Student: The target is a DUF6869 domain-containing protein from Xanthomonadaceae: MAIEERGIGEIAAAWIALHRLAEASPEREALFWAFCSAHELVLEDPEKAWEMIEEIRRLDGSDLILSNLAAGPLEDLLVAHGERFVDRIEATCRRDQQFRKVLGATWRNGMADALWAHIRAVAAPSW

The starting binder is a nanobody, numbered sequentially along its chain: QVQLQESGGGLVQAGGSLRLSCAASGNTSAVRNAGWYRQAPGKEREFVAAINAFGGTRYADSVKGRFTISRDNAKNTVYLQMNSLKPEDTAVYYCASRFPIYWGQGTQVTVSS

Structure prediction before any mutation:
């Protein structure tokens, strides 16, 4: 029996709250665990990281949060595990214009040529 | 509205160094997730370097070990230190922010052989 870790919804909400705090805010220390948890998921449990990314953008579609999602967990997931998600990314882009725009805000970083070419083909133009 | 202004470009001989600056005005969060792209004549804009909200950096393979991106949050400025420059680094260099994307006007870097 798998006991679902309750972490995705809680991680997503805390991650959003963390990124809405001002950079100098003393409250950031209390929420920094959410940044660490999100990073760990991206590296170690890419399927749960995908679920967290979906939950974050479902909960908060603001430019602030979507910018940090693109520059953080989504881009990092693509760099570390992107080939695994190519078909899912394409399918999501076909049905979800918000996702197309967020994907368009990811940058190549260290992605391989083939992956980056695919991302550019399905994401919303950002130039 | 965010404005990004690059400076520091110029002509340099191969092997030399330049430091580019990108000053942001308006929304001070613009440098939180910022980076550099470049475009050589007849080519598409290509990624050079990025810095994220927590200071993580990423680089294109062609510049790793030679270029360093950094940020000064107090000055709302992102920098690109370019060392060991090669003629193939010749391009217009653009500062960029993330979602929504803003681009600077660009600064020319020319590396002579």
């Amino acid at each position: 029996m798998a006991i679902e870790e309750r972490g995705i919804g809680e991680i997503a909400a805390a991650w959003i709250a963390l990124h809405r705090l001002a950079e100098a805010s003393p409250e950031r220390e209390a929420l920094f665990w959410a940044f660490c948890s999100a990073h760990e998921l991206v590296l170690e449990d890419p399927e749960k990281a995908w679920e967290m990314i979906e939950e974050i953008r479902r909960l908060d579609g603001s430019d602030l949060i979507l910018s940090n999602l693109a520059a953080g967990p989504l881009e990092d997931l693509l760099v570390a595990h992107g080939e695994r998600f190519v078909d899912r990314i394409e399918a999501t882009c076909r049905r979800d214009q918000q996702f197309r725009k967020v994907l368009g805000a990811t940058w190549r970083n260290g992605m391989a040529d083939a992956l980056w070419a695919h991302i550019r083909a399905v994401a919303a133009p950002s130039w | 509205q965010v404005q990004l202004q690059e400076s520091g470009g110029g002509l340099v001989q191969a092997g030399g160094s330049l430091r580019l600056s990108c000053a942001a005005s308006g929304n001070t969060s613009a440098v939180r997730n910022a980076g550099w792209y470049r475009q050589a004549p007849g080519k598409e804009r290509e990624f050079v370097a990025a810095i994220n909200a927590f200071g993580g950096t990423r680089y294109a393979d062609s510049v790793k070990g030679r270029f360093t991106i950094s940020r000064d949050n107090a000055k709302n400025t992102v920098y690109l230190q370019m060392n060991s420059l090669k003629p193939e680094d010749t391009a217009v260099y653009y500062c960029a922010s993330r979602f929504p994307i803003y681009w600077g006007q660009g600064t020319q870097v020319t590396v002579s052989s």

What is the site like?

Tutor: It is mostly helical, with loops supplying target W107 and W127. Hydrophobic patches around target F35 and L66 are accompanied by acidic E23, E75 and D76. The binder uses its framework as well as its three CDR loops. Every structure and binding effect here is computed, not measured.

Student: In the first round, is binding predicted to be tighter or looser after R32D?

Tutor: Much tighter, in the prediction. Binder R32, in CDR1, forms a salt bridge with target E23, while D32 has no steady contact, so the contacts don't explain the gain. R32D joins the parent sequence, the best design so far, on which each round builds.

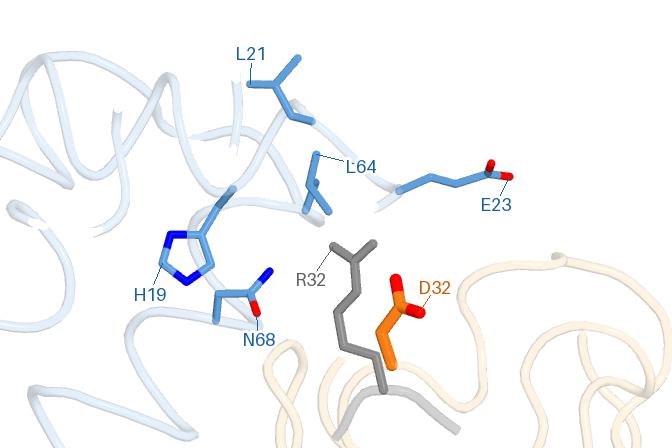
R32D near target H19, E23 and N68, with the old side chain gray, the new one orange and target residues blue. Throughout, dashed lines are the polar contacts of just the one model drawn; the text counts only contacts that most of the models share.

Student: Would you classify R98L with I101L as affinity-enhancing, affinity-reducing or neutral?

Tutor: Strongly affinity-reducing, as modelled, with no reliable pose. In CDR3, binder R98 lies against target A71 and W107, pairs with E75 and hydrogen-bonds to the A105 backbone. Leucine can make neither polar link. Binder I101 only grazes W107, so I suspect R98L, though the mutations aren't separated.

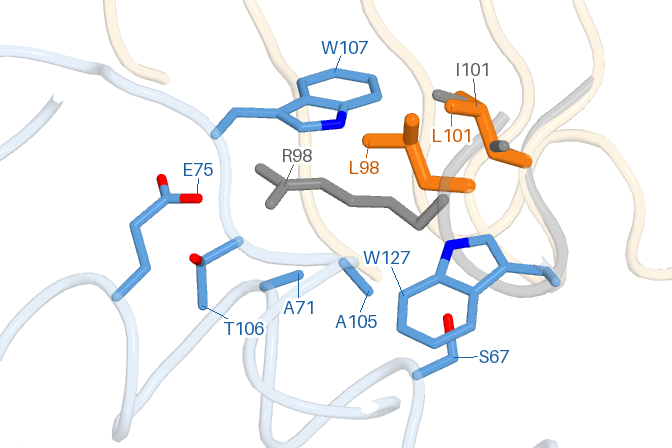
R98L and I101L overlaid on the parent's pose, near target E75, A105 and W107.

Student: Does the variant with G56R and F99L lose affinity?

Tutor: Yes, it is predicted to. In CDR2, binder G56 has no steady contact, and arginine adds a salt bridge to target D76. In CDR3, leucine keeps the contacts of binder F99 with target L66, S67, K101 and A105 but loses D63. This round alone can't assign the cost.

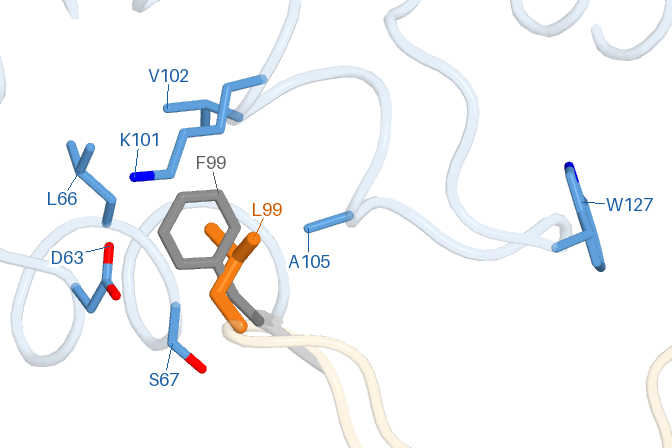
F99L beside target D63, L66, K101 and A105.

Student: If the binder carried A53Q and R98L, would binding get stronger?

Tutor: No, it is expected to weaken sharply, and the placement becomes uncertain. Binder A53, in CDR2, just brushes target N68, and glutamine needs more room. Binder R98 again gives up the group that bonds to target E75 and A105. Two large losses now share R98L, though neither isolates it.

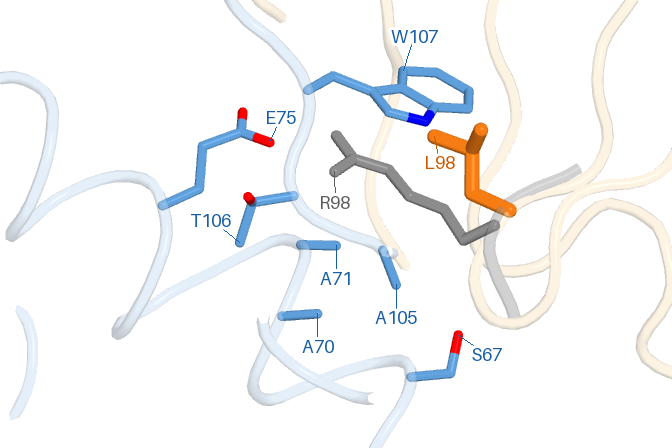
R98L overlaid on the parent's pose, near target A71, E75 and W107.

Student: Tighter or looser after G56R alone?

Tutor: Much looser, by prediction, even though arginine again bridges to target D76 where glycine touched nothing steadily. The contacts don't account for that. Since the double mutant falls less far, F99L appears to soften the loss.

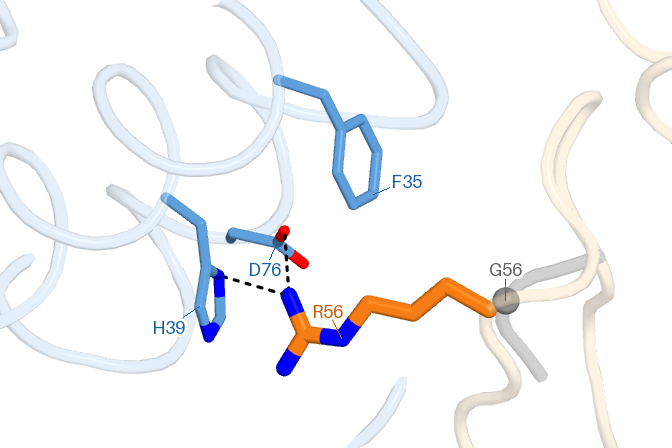
G56R near target F35, H39 and D76.

Student: How would you classify N52F with I101D?

Tutor: Its predicted affinity is greatly reduced, with no dependable pose. Binder N52, in CDR2, rests on target A71 and hydrogen-bonds to its backbone, which a phenyl ring cannot do. I101D puts a charge near the ring of target W107. Either could be responsible.

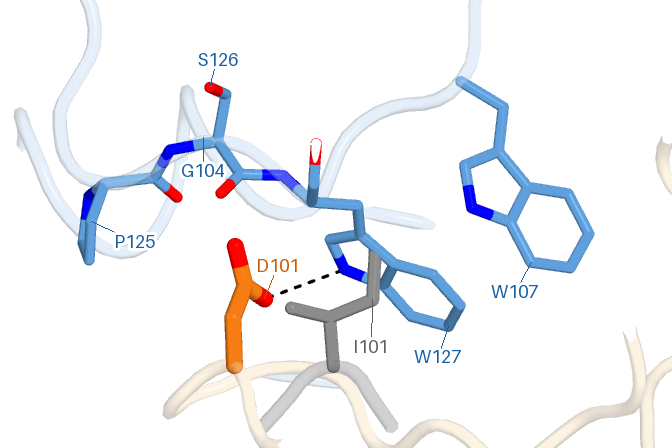
I101D near target W107, S126 and W127.

Student: Does the variant with F54R and F99Y lose affinity?

Tutor: Yes, a great deal in the model, and it finds no convincing pose. Binder F54, in CDR2, nestles among target L18, H19, R28, F32 and F35. Arginine would bring positive charge into that largely hydrophobic pocket, beside R28. Tyrosine at binder 99 adds a hydroxyl near target L66 and A105. Their effects can't be told apart.

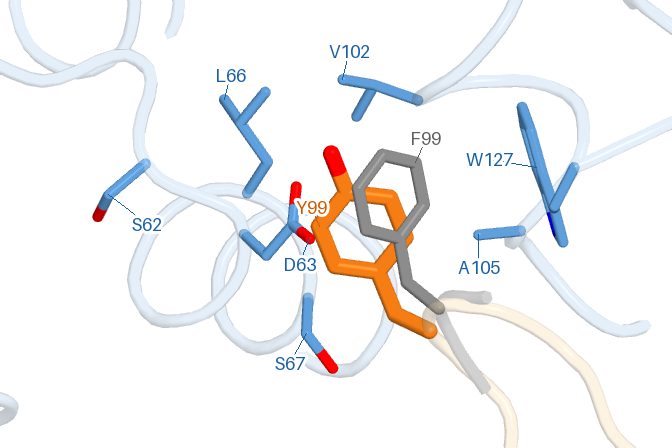
F99Y overlaid on the parent's pose, near target D63, L66 and A105.

Student: With R58K and P100G, would binding get stronger?

Tutor: No, it is computed to weaken greatly, leaving the pose unresolved. Binder R58, in CDR2, pairs with target D76 and leans on N109. Lysine keeps the charge but is shorter and lacks the flat guanidinium group. Binder P100 has no steady contact, though glycine might loosen CDR3.

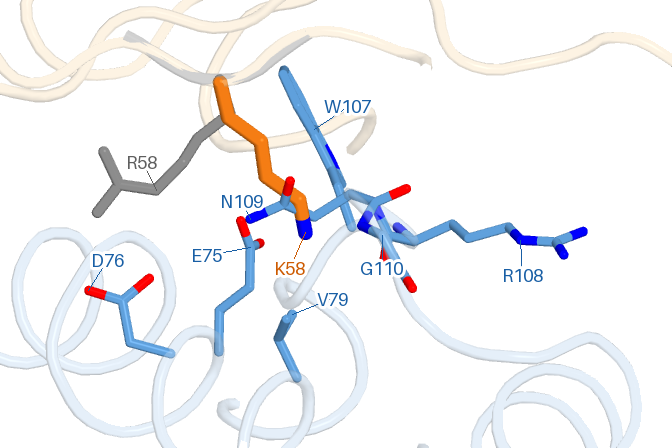
R58K overlaid on the parent's pose, near target E75, D76 and N109.

Student: Tighter or looser after A53I with P100S?

Tutor: Far looser is the prediction, again without a trustworthy pose. Isoleucine adds branched bulk where binder A53 skims target N68, and serine removes proline's constraint on CDR3. Crowding or flexibility could be the cause, as little direct contact is at stake.

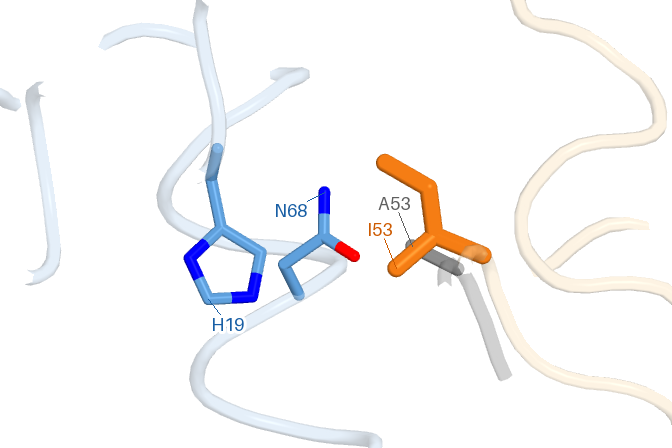
A53I beside target H19 and N68.

Student: Where does N52K fall: enhancing, reducing or neutral?

Tutor: Affinity-enhancing, as predicted. Lysine keeps the asparagine's hydrogen bond to the target A71 backbone and reaches D76 for a salt bridge, which plausibly suits this acidic patch. Meanwhile, binder R58 loses D76, binder F47 leaves target N109, and binder I101 gains target A105. N52K enters the parent sequence alongside R32D.

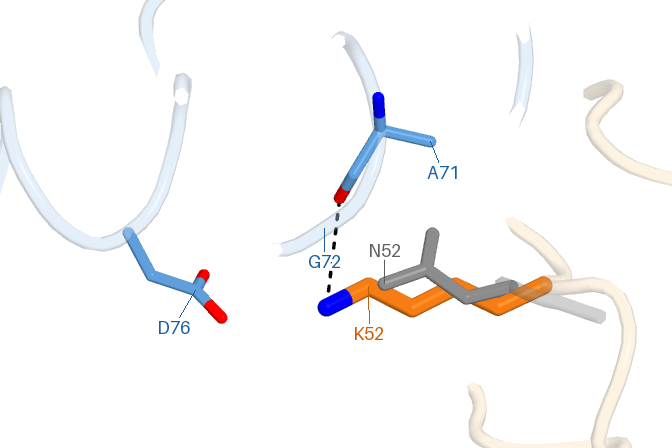
N52K beside target A71, G72 and D76.

Student: Does the G35S variant lose affinity?

Tutor: Yes, the predicted loss is large. Binder G35, in CDR1, lightly touches target W107, and serine makes no steady contact. Binder K52 gains a bridge to target E75, but binder A96 loses W107, and binder I101 and W103 lose links to target A105 and S126. Perhaps even a small side chain unsettles the seat for the tryptophan.

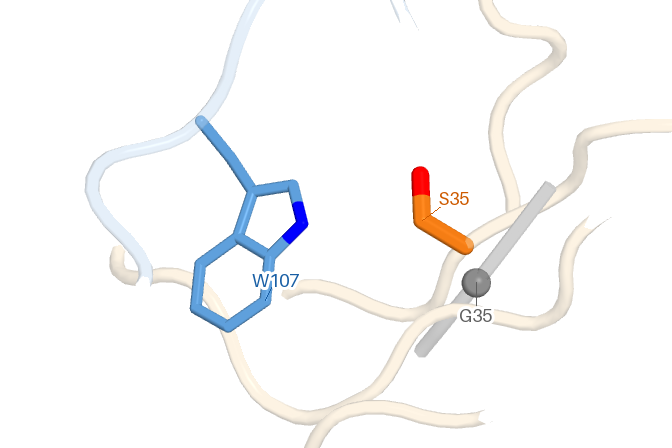
G35S beside target W107.

Student: If the binder carried A53V, would binding get stronger?

Tutor: No, it is expected to weaken instead. Valine presses against target N68, which alanine only brushes. Glutamine and isoleucine also appear here in losing variants, so I infer that this spot prefers a small residue.

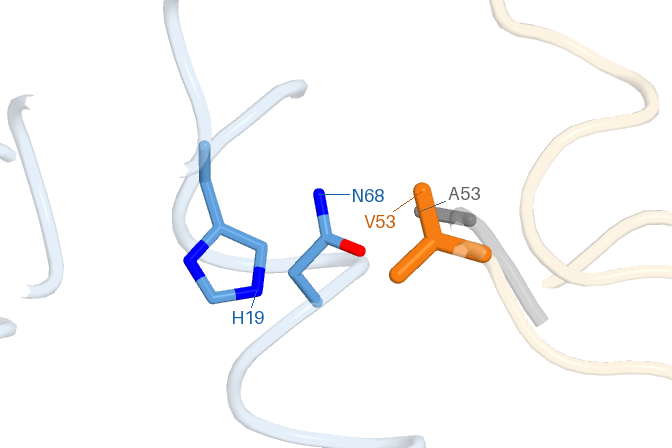
A53V beside target H19 and N68.

Student: Tighter or looser after F54Y?

Tutor: Much looser, as modelled. Tyrosine keeps target R28 and F35 but loses the phenylalanine's contacts with L18 and H19. The pocket seems to accommodate a polar tip poorly, which also fits the variant containing F54R.

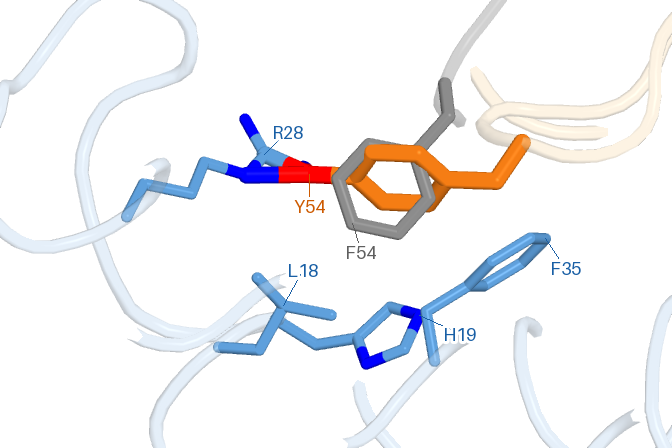
F54Y among target L18, H19, R28 and F35.

Student: How would you classify N33S?

Tutor: Strongly affinity-reducing, in the prediction. Binder N33, in CDR1, hydrogen-bonds to target S67 and N68 and sits against A71. Serine is probably too short, as it hardly reaches any of them. Binder A96 and W103 also lose their links to target W107 and S126.

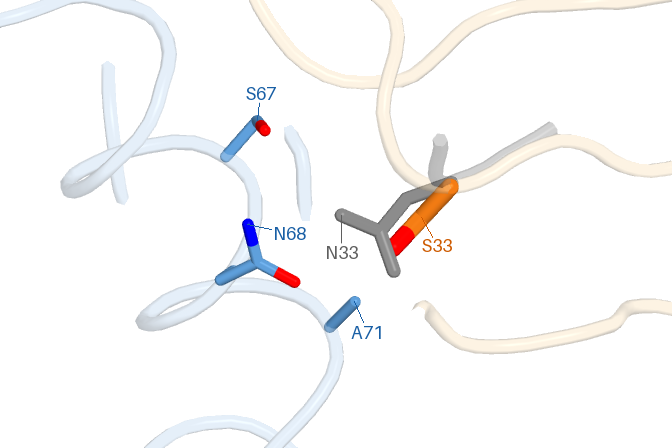
N33S facing target S67, N68 and A71.

Student: On the parent sequence with K52, does the variant with G56R and F99L lose affinity?

Tutor: No, it is predicted to gain affinity. Binder R56 now lies against target F35 rather than pairing with D76, and L99 keeps target L66, S67, K101 and A105 while shedding D63 and V102. Binder K52 trades its polar bonds for packing on target A71, and the binder's framework R71 and N73 both bond to target E23.

The same pair hurts before N52K, so its value depends on that background, perhaps because R56 settles differently. Both mutations join the parent sequence.

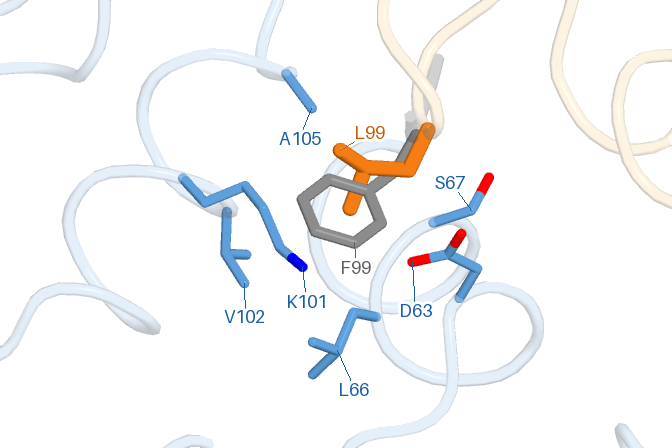
F99L beside target L66, S67, K101 and A105.

Student: If this parent sequence carried N33S, would binding get stronger?

Tutor: No, the model again has it weakening sharply. Serine loses the hydrogen bonds to target S67 and N68, and binder R45 comes off target W127. Binder K52 gains salt bridges to target E75 and D76, which evidently don't compensate.

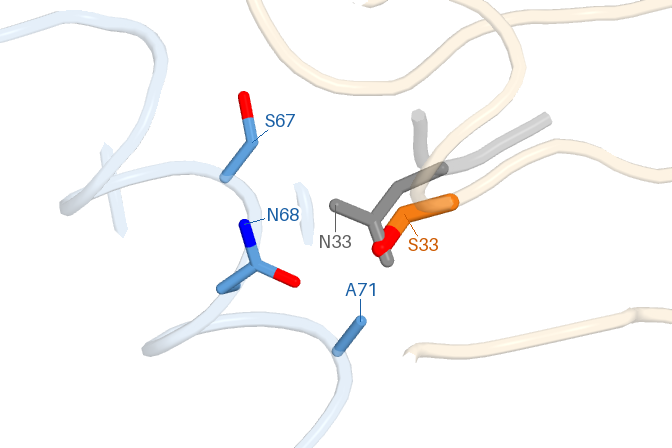
N33S near target S67, N68 and A71.

Student: Tighter or looser after R56S?

Tutor: Looser, by prediction. Serine loses the arginine's contact with target F35, and binder R71 and N73 let go of target E23, although binder K52 and P100 regain target A71's backbone and D63. In this background, the long side chain may help hold the arrangement that reaches E23.

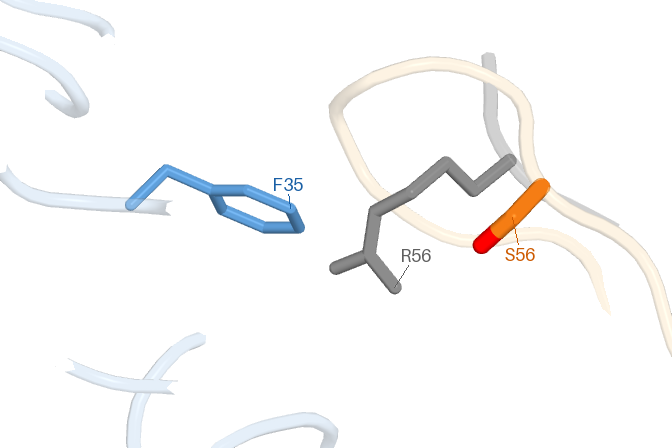
R56S near target F35.

Student: Is R58H enhancing, reducing or neutral?

Tutor: Affinity-reducing, as computed. Binder R58 by now pairs with target E75 and rests on N109. Histidine stays on N109 and adds a hydrogen bond, but loses the salt bridge, while binder K52 takes up target E75 and D76. Arginine's reach and charge together seem to matter, consistent with the variant containing R58K.

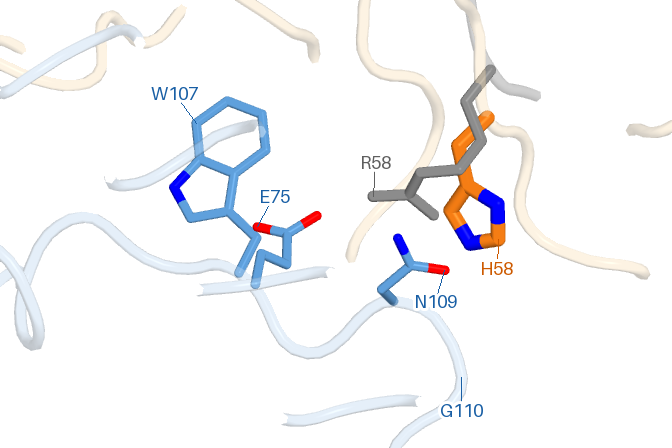
R58H near target E75, W107 and N109.

Student: Which design comes out best?

Tutor: The one carrying R32D, N52K, G56R and F99L. Its modelled interface is confident, and it is predicted to bind far better than the start: QVQLQESGGGLVQAGGSLRLSCAASGNTSAVDNAGWYRQAPGKEREFVAAIKAFGRTRYADSVKGRFTISRDNAKNTVYLQMNSLKPEDTAVYYCASRLPIYWGQGTQVTVSS

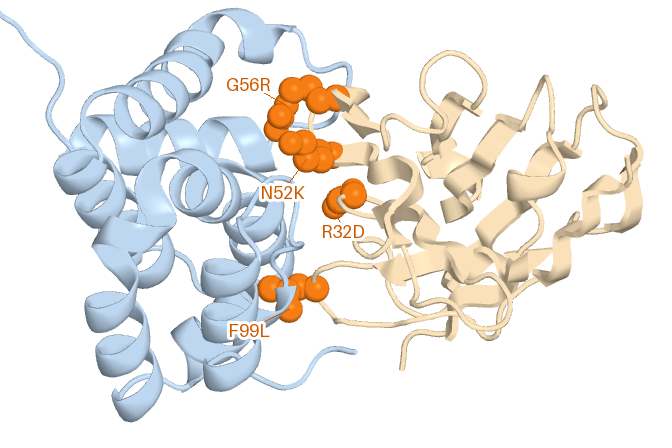
The final complex, with the target pale blue, the binder pale orange and side chains that differ from the start as orange spheres.

Student: So what does this target want from a binder?

Tutor: The predictions favor phenylalanine at binder 54 for the pocket of target L18, H19, R28 and F35, and asparagine at 33 to hydrogen-bond with target S67 and N68. They favor arginines at 58 and 98 facing target E75, although 98 is only changed in pairs. Binder Y37, F47, A50 and A96 surround target W107, and binder R45 and W103 cover target W127, but none of these is varied.

They also favor aspartate over arginine at binder 32, and lysine at 52. With that lysine present, arginine at 56 against target F35 works together with leucine at 99 against target L66 and A105.

They argue against enlarging binder G35 or A53, adding a polar tip at 54, or shortening 33 or 58. An extra salt bridge is no guarantee here, since several variants gain one and are still predicted to bind more weakly.